A lone tryptophan, set in a loop, is the most distinctive residue of the site examined here, on a quercetin dioxygenase-like cupin family protein from Actinomycetes. Around it lie prolines, histidines and a mixture of charged and nonpolar side chains. The binder was a nanobody, and both chains were numbered sequentially, without an antibody numbering scheme. All structures and changes in binding described here were computed, and none was measured.

Target sequence: MPEIPKLTHVVIDTVETSDIAPGIVRRGLPGGALAARAFDFAPGTTWPEPDHHATDELIYVAEGELLDNGQTFPAGSFLHYHPGSVHQPGTRTGTRILVFSLPHPTPAT

Starting nanobody: QVQLVETGGGLVQAGGSLRLSCAASGNILSKYSMGWFRQAPGKQRELVAAITRRGTTNYADSVKGRFTISRDNTKGSVYLQMNSLKPEDTAVYYCAAITISLSEPLEEYWGRGTQVTVSS

Computed backbone of the complex, before any changes:
């Protein structure tokens, strides 16, 4: 008998938004054990304060550009922020970024 | 358990002022960023002001220079001072506690809301 694929499909634009700050909205995406989300930044916005994180953070710049740590990252950029990084992303012209969080592997003892 | 209770709404004439208060139960102010949202009839809810745990504030363009958000960690309260009120500021105003993190799961808690009506 054929098996039905276990798939969750969303169109990102249809996902309910949560307002994080003026001009910044978040959409939760399906990721299973991984945390997956999209953020839309309106032109001229910046994350409200430096973001500290203890785990790996993967960012894909899907649209526009991301300004972070004095650098500009165009659409198509894939960023790996290592554990303990501090950054405060923003944009001049607007951006959509996809963010994925990966837990650190536990060292073998 | 997290509970948020808004007070200070009412009827005010255009050009007037109101101060909204949000009493937060538990130790919520130490854990979350706080925001004021508003929703006018037939419109989507919008964020008008936010304040982080560290005290950084952000405002919607429509209220900049007129509204001021503040917090009092000792009283467990968040305030919205609204000056130079306009009829378009008429809405139900909600206090919310939210997680601001690129990496952590979103947590949101909402109050019941308080009505602000600005007459011309």
């Amino acid at each position: 008998m054929p098996e039905i694929p276990k798939l969750t499909h969303v169109v990102i634009d249809t996902v309910e938004t949560s307002d994080i700050a003026p001009g910044i909205v978040r959409r939760g995406l399906p990721g299973g054990a991984l945390a997956a989300r999209a953020f839309d930044f309106a032109p001229g916005t910046t994350w409200p304060e430096p973001d500290h994180h203890a785990t790996d953070e993967l960012i894909y710049v899907a649209e526009g550009e991301l300004l972070d740590n004095g650098q500009t990252f165009p659409a198509g950029s894939f960023l790996h922020y290592h554990p303990g990084s501090v950054h405060q992303p923003g944009t001049r012209t607007g951006t959509r970024i996809l963010v994925f969080s990966l837990p650190h592997p536990t060292p073998a003892t | 358990q997290v509970q948020l209770v808004e007070t200070g709404g009412g009827l005010v004439q255009a050009g007037g002022s109101l101060r909204l208060s949000c009493a937060a139960s538990g130790n919520i102010l130490s854990k979350y960023s706080m925001g004021w949202f508003r929703q006018a009839p037939g419109k989507q809810r919008e964020l008008v002001a936010a304040i982080t745990r560290r005290g950084t504030t952000n405002y919607a363009d429509s209220v900049k220079g007129r509204f001021t958000i503040s917090r009092d960690n000792t009283k467990g309260s968040v305030y919205l001072q609204m000056n130079s009120l306009k009829p378009e500021d008429t809405a139900v105003y909600y206090c919310a506690a939210i997680t601001i993190s690129l990496s952590e799961p979103l947590e949101e808690y909402w109050g019941r809301g308080t009505q602000v009506t600005v007459s011309s």

In the starting model, the nanobody's CDR3 lay against that tryptophan, W47, and reached across the neighbouring strands. CDR2 and the framework met the target's D19, A21, P22 and E49. Each design made one substitution in the incumbent, the best sequence up to that point.

## Design 1: L102→Q

The nanobody's L102, in CDR3, packed against the target's F39, W47, D51, E57 and P89, while its backbone hydrogen-bonded to R37 and D51. With glutamine in its place, predicted affinity fell. The variant had no reliable pose, so its contacts were unknown. A polar amide was probably a poor substitute for leucine among the rings of F39, W47 and P89.

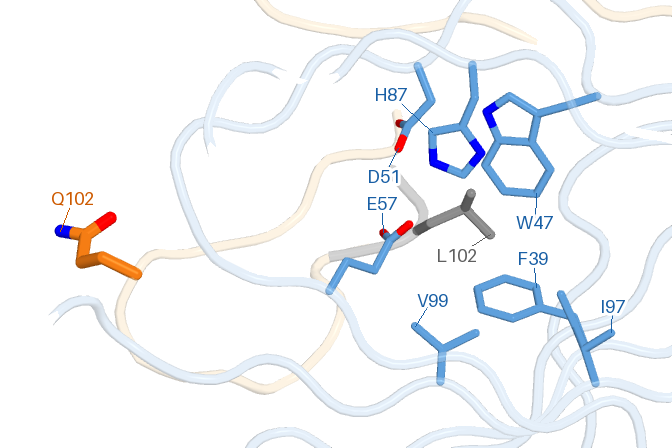
L102→Q laid onto the earlier design's pose, with the old side chain in gray, the new one in orange and target residues, including F39, W47, D51 and E57, in blue. In every panel, a dashed line is a polar contact in that particular model; the text goes by what most predictions agree on, which may be fewer bonds.

## Design 2: S103→W

The next CDR3 residue, S103, hydrogen-bonded to the target's E57 through its side chain and to the target's R37 and S101 through its backbone. The tryptophan variant ranked lower and could not be placed with confidence. Losing the hydroxyl presumably cost the bond to E57, and the large indole may have displaced the backbone.

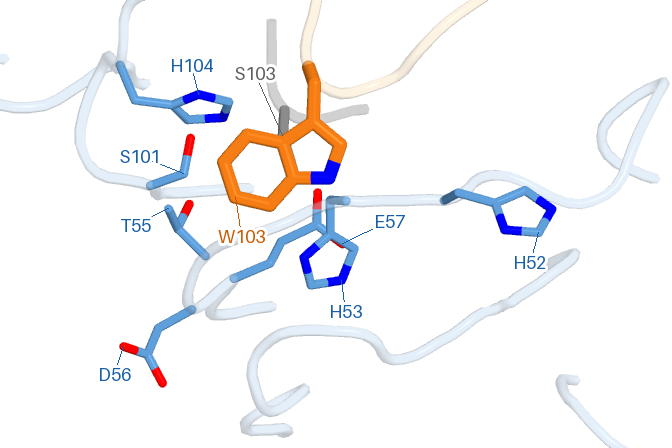
S103→W with the target's H53, E57, S101 and H104.

## Design 3: L106→F

Further along CDR3, L106 rested against the target's R26. Phenylalanine left predicted affinity essentially unchanged, and the starting sequence remained the incumbent. The pose was uncertain, but an aromatic ring could plausibly cover an arginine side chain about as well as leucine did.

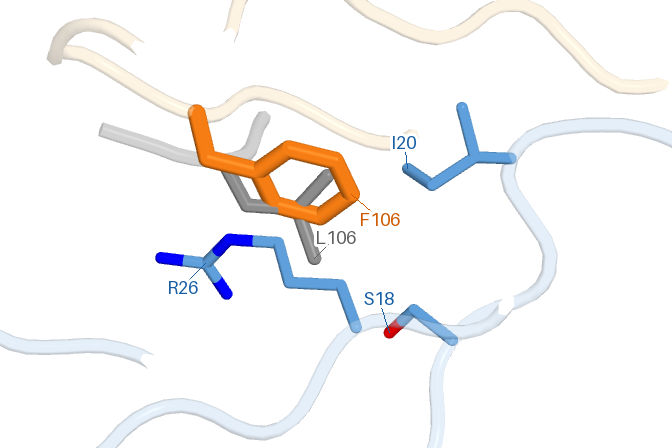
L106→F with the target's S18, I20 and R26.

## Design 4: L102→W

Tryptophan replaced the leucine that sat among the target's F39, W47, D51, E57 and P89. The design ranked below the incumbent, with no dependable pose. Together with the glutamine result, this suggested that the pocket selected for shape as well as nonpolar character, and that an indole was too large.

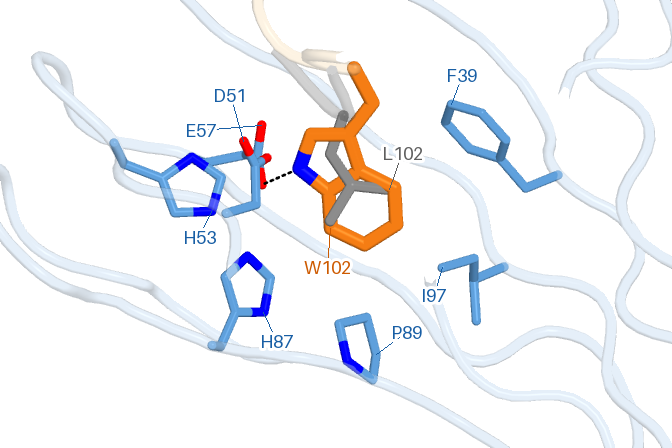
L102→W with the target's F39, D51, E57, H87 and P89.

## Design 5: Y59→T

The nanobody's Y59, in CDR2, only grazed the target's P22. Shortening it to threonine made no appreciable difference to the ranking, and the substitution was not kept. Although the new pose was unresolved, the result was consistent with a ring that contributed little to the interface.

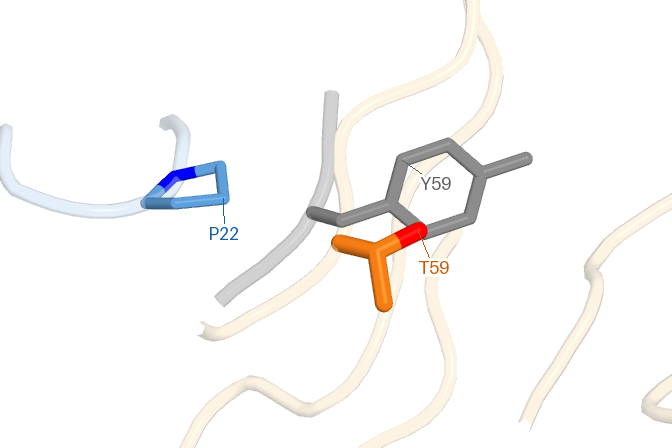
Y59→T with the target's P22.

## Design 6: L106→E

This substitution put an acid in place of the leucine lying on the target's R26. Predicted affinity dropped. A salt bridge was conceivable, but no trustworthy pose emerged to show one. Since phenylalanine had been tolerated, nonpolar coverage of the arginine seemed to matter more than an opposing charge.

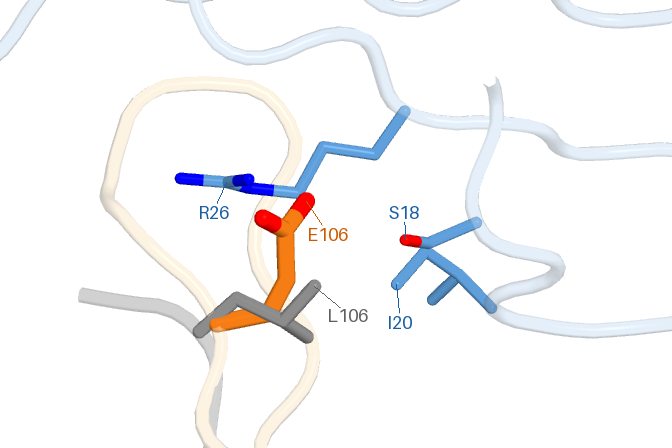
L106→E laid onto the earlier design's pose, with the target's S18, I20 and R26.

## Design 7: S101→M

The nanobody's S101, in CDR3, made only glancing contact with the target's F39, W47 and D51. Methionine there ranked lower, and its placement was uncertain. The serine's sparse contacts did not explain the loss, though a longer side chain may have crowded the target or disturbed the turn presenting the nanobody's L102.

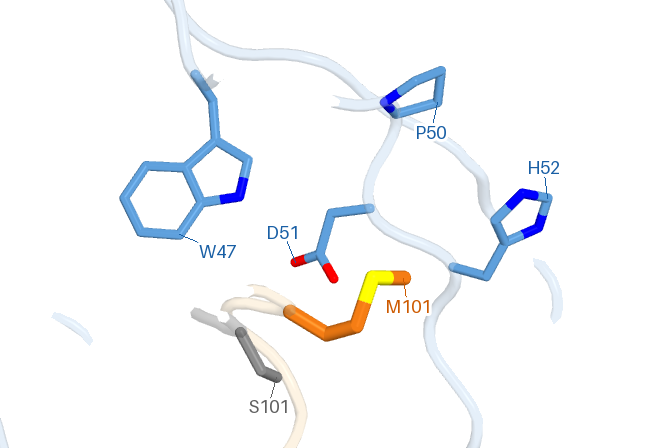
S101→M with the target's W47, P50, D51 and H52.

## Design 8: T56→N

In CDR2, T56 lay at the edge of the interface and brushed the target's P48. The asparagine variant ranked level with the incumbent and was set aside. It had no confident structure, but exchanging small polar residues at such a peripheral position would be expected to change little.

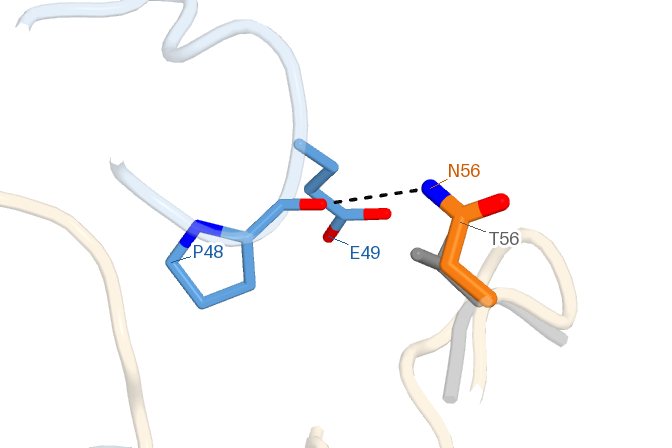
T56→N with the target's P48 and E49.

## Design 9: L106→T

The leucine that covered the target's R26 was shortened to threonine. Predicted affinity declined, and the pose could not be established. Threonine probably offered too little nonpolar surface. This fitted the series at this position, in which a large hydrophobic residue was tolerated and both polar ones were penalised.

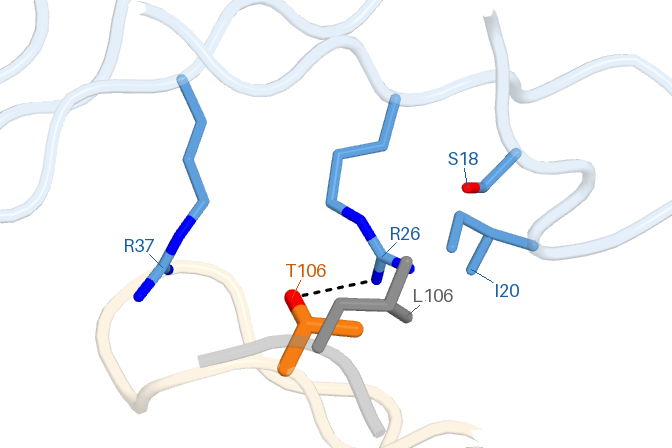
L106→T with the target's S18, I20, R26 and R37.

## Design 10: L102→F

Phenylalanine, a nonpolar residue smaller than tryptophan, was placed where leucine packed against the target's F39, W47, D51, E57 and P89. It ranked lower than the incumbent and gave no reliable pose. Leucine had thus outranked an amide and both aromatics, which suggested a pocket suited to a compact, branched aliphatic group.

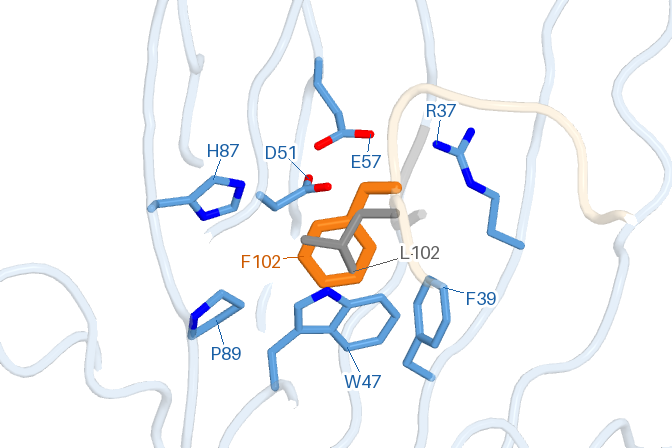
L102→F with the target's R37, F39, W47, D51, E57 and P89.

## Design 11: A50→T

The nanobody's A50, in CDR2, had no consistent contact with the target. With threonine, predicted affinity rose, and this design became the incumbent. T50 lightly touched the target's I20, A21 and P22. The somewhat larger side chain may have filled a gap beside this nonpolar stretch, although such faint contacts were only a partial explanation.

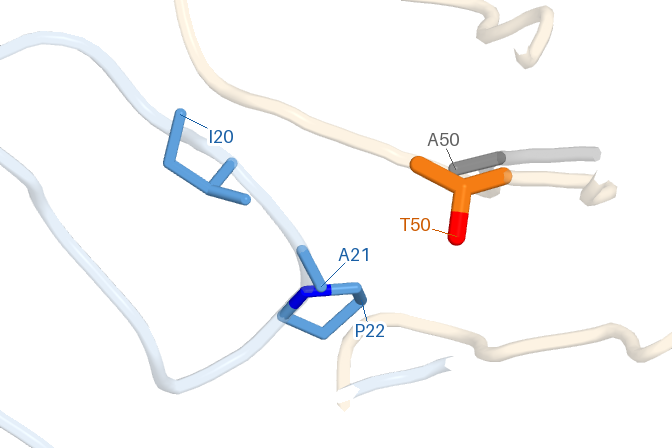
A50→T with the target's I20, A21 and P22.

## Design 12: S103→R

In the new incumbent, the nanobody's S103 hydrogen-bonded through its backbone to the target's R37, E57 and S101, and through its hydroxyl to E57. Arginine caused a steep fall in predicted affinity. No pose could be trusted. Although arginine could in principle pair with E57, it probably lacked room, as tryptophan may have, and would also have brought positive charge near the target's R37.

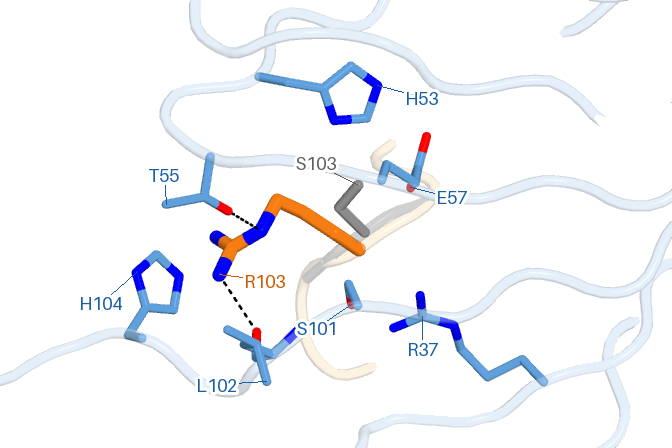
S103→R with the target's R37, H53, E57, S101 and H104.

## Design 13: I98→G

Near the base of CDR3, I98 made marginal contact with the target's D19 and I20. Removing its side chain lowered the ranking and left the pose in doubt. The lost contacts seemed too faint to be the whole cause; glycine may also have loosened a loop that the isoleucine helped to brace.

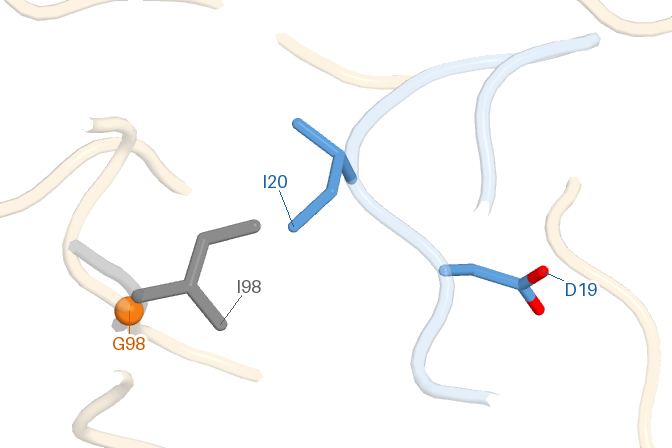
I98→G with the target's D19 and I20.

## Design 14: N58→V

The nanobody's N58, in CDR2, packed against the target's P22. The valine variant ranked higher and took over as the incumbent, carrying A50→T with it. V58 kept the contact with P22 and also packed against the target's P48. Proline rings offer nonpolar surface and no hydrogen-bond donor, so valine probably suited them better than an amide did.

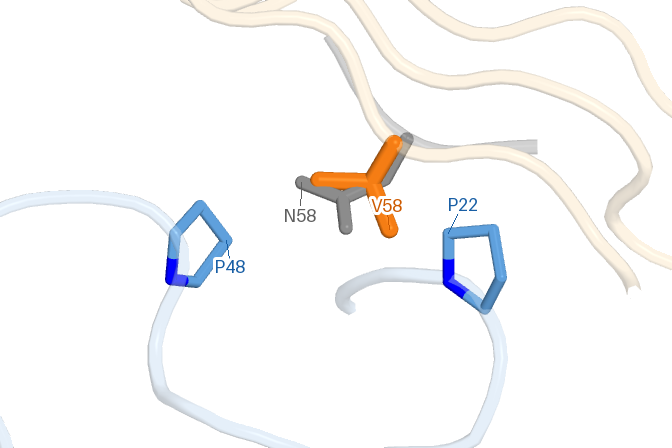
N58→V with the target's P22 and P48.

## Design 15: E108→R

E108, in CDR3, had hydrogen-bonded to the target's S18 at the start, but in the incumbent it only skimmed S18 and D19. Reversing its charge left predicted affinity about where it was, and glutamate was retained. R108 packed against S18, and the nanobody's framework residue L47 gained a backbone hydrogen bond to D19. These contacts brought no net benefit, suggesting an exposed position with little preference for either charge.

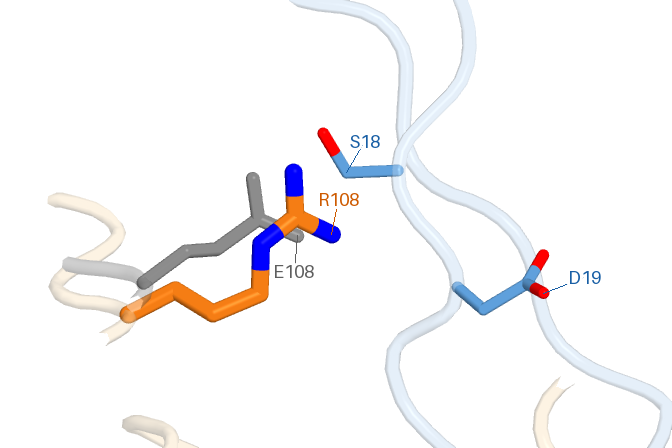
E108→R with the target's S18 and D19.

## Design 16: I100→L

The nanobody's I100, in CDR3, packed against the target's I20, W47 and P48. Its isomer leucine raised predicted affinity, and the substitution joined the earlier two in a new incumbent. L100 stayed on W47 and P48, while the nanobody's I98 took over the packing against I20. Moving the branch point away from the backbone may have let these neighbours share the hydrophobic surface more comfortably.

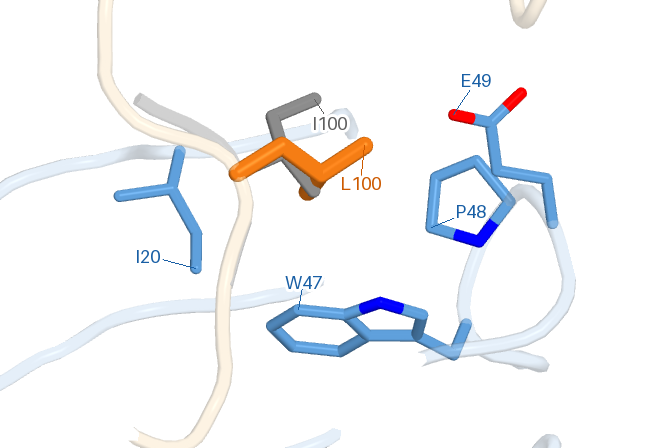
I100→L with the target's I20, W47, P48 and E49.

## Design 17: T50→W

Tryptophan replaced the CDR2 threonine that lightly touched the target's I20, A21 and P22. The design ranked far below the incumbent. W50 packed against the same residues, and the nanobody's L102 gained contact with the target's V99. However, the nanobody's L47 lost its packing on D19 and A21, and its V58 lost P48. A gap that accommodated threonine was apparently too small for an indole, which seemed to wedge the neighbours away.

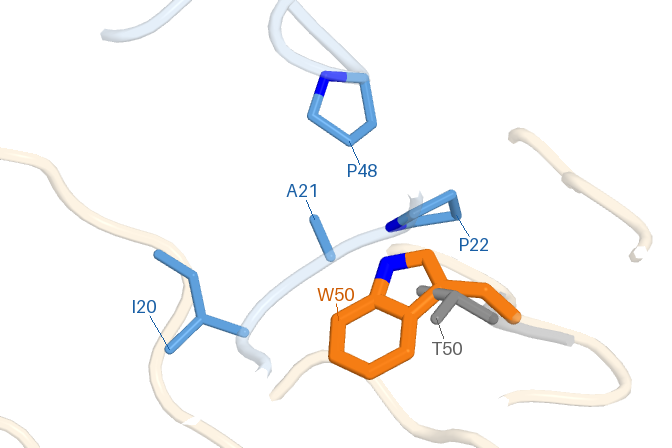
T50→W with the target's I20, A21, P22 and P48.

## Design 18: Y59→L

The CDR2 tyrosine, still in only slight contact with the target's P22, was changed to leucine. The ranking held steady, so the incumbent stood. L59 grazed P22 in the same way, and the nanobody's S103 regained a backbone hydrogen bond to the target's S101 without evident advantage. As with threonine, the identity of this side chain seemed to matter little.

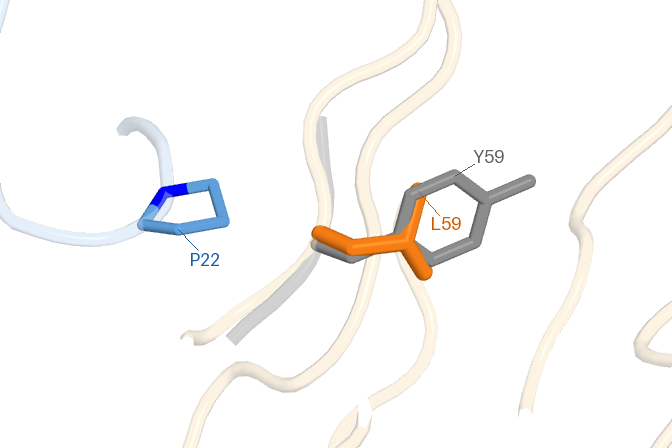
Y59→L with the target's P22.

## The resulting nanobody

The best sequence was design 16, which carried A50→T + N58→V + I100→L. It ranked far higher than the starting nanobody, and its interface was predicted with confidence.

Final nanobody: QVQLVETGGGLVQAGGSLRLSCAASGNILSKYSMGWFRQAPGKQRELVATITRRGTTVYADSVKGRFTISRDNTKGSVYLQMNSLKPEDTAVYYCAAITLSLSEPLEEYWGRGTQVTVSS

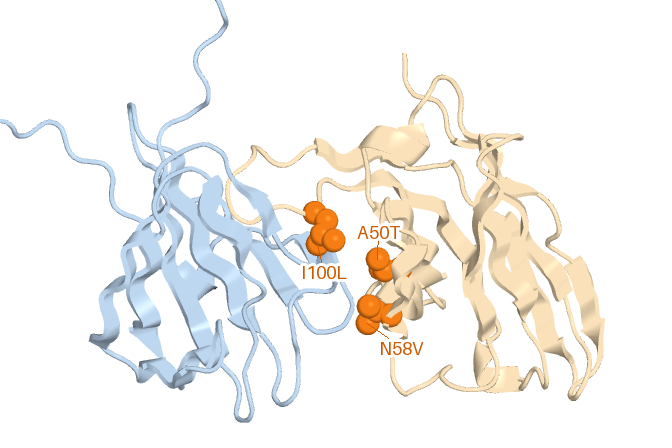
The whole final complex, with the target in pale blue, the nanobody in pale orange and the side chains that differ from the start as orange spheres.

## What the target asked of a binder

The predictions favoured keeping the CDR3 pair L102 and S103, where every replacement ranked lower. Position 102 called for a compact aliphatic side chain against the target's F39, W47, D51 and P89. Position 103 called for a small hydroxyl-bearing one to bond with E57, and both backbones engaged the target's R37. Serine was also preferred to methionine at the nanobody's position 101, and position 106 needed a sizeable hydrophobic residue over the target's R26.

The predicted gains came from modest changes around the target's I20, A21, P22, W47 and P48. The favoured binder offered threonine at 50, valine at 58 and leucine at 100, and kept isoleucine at 98. Its framework residues F37 and L47 packed on the target's D19, and its T52 and E104 hydrogen-bonded to the target's E49 and H104 respectively, but these positions were never varied. Positions 56, 59 and 108 were indifferent to the substitutions tried.

The predictions argued against excess bulk at the nanobody's positions 50 and 101 to 103, polar side chains at 102 and 106, and glycine at 98. Placing an opposite charge near the target's R26 or E57 did not help. Overall, they favoured closely fitting side chains of moderate size, mostly nonpolar, around a preserved set of CDR3 hydrogen bonds.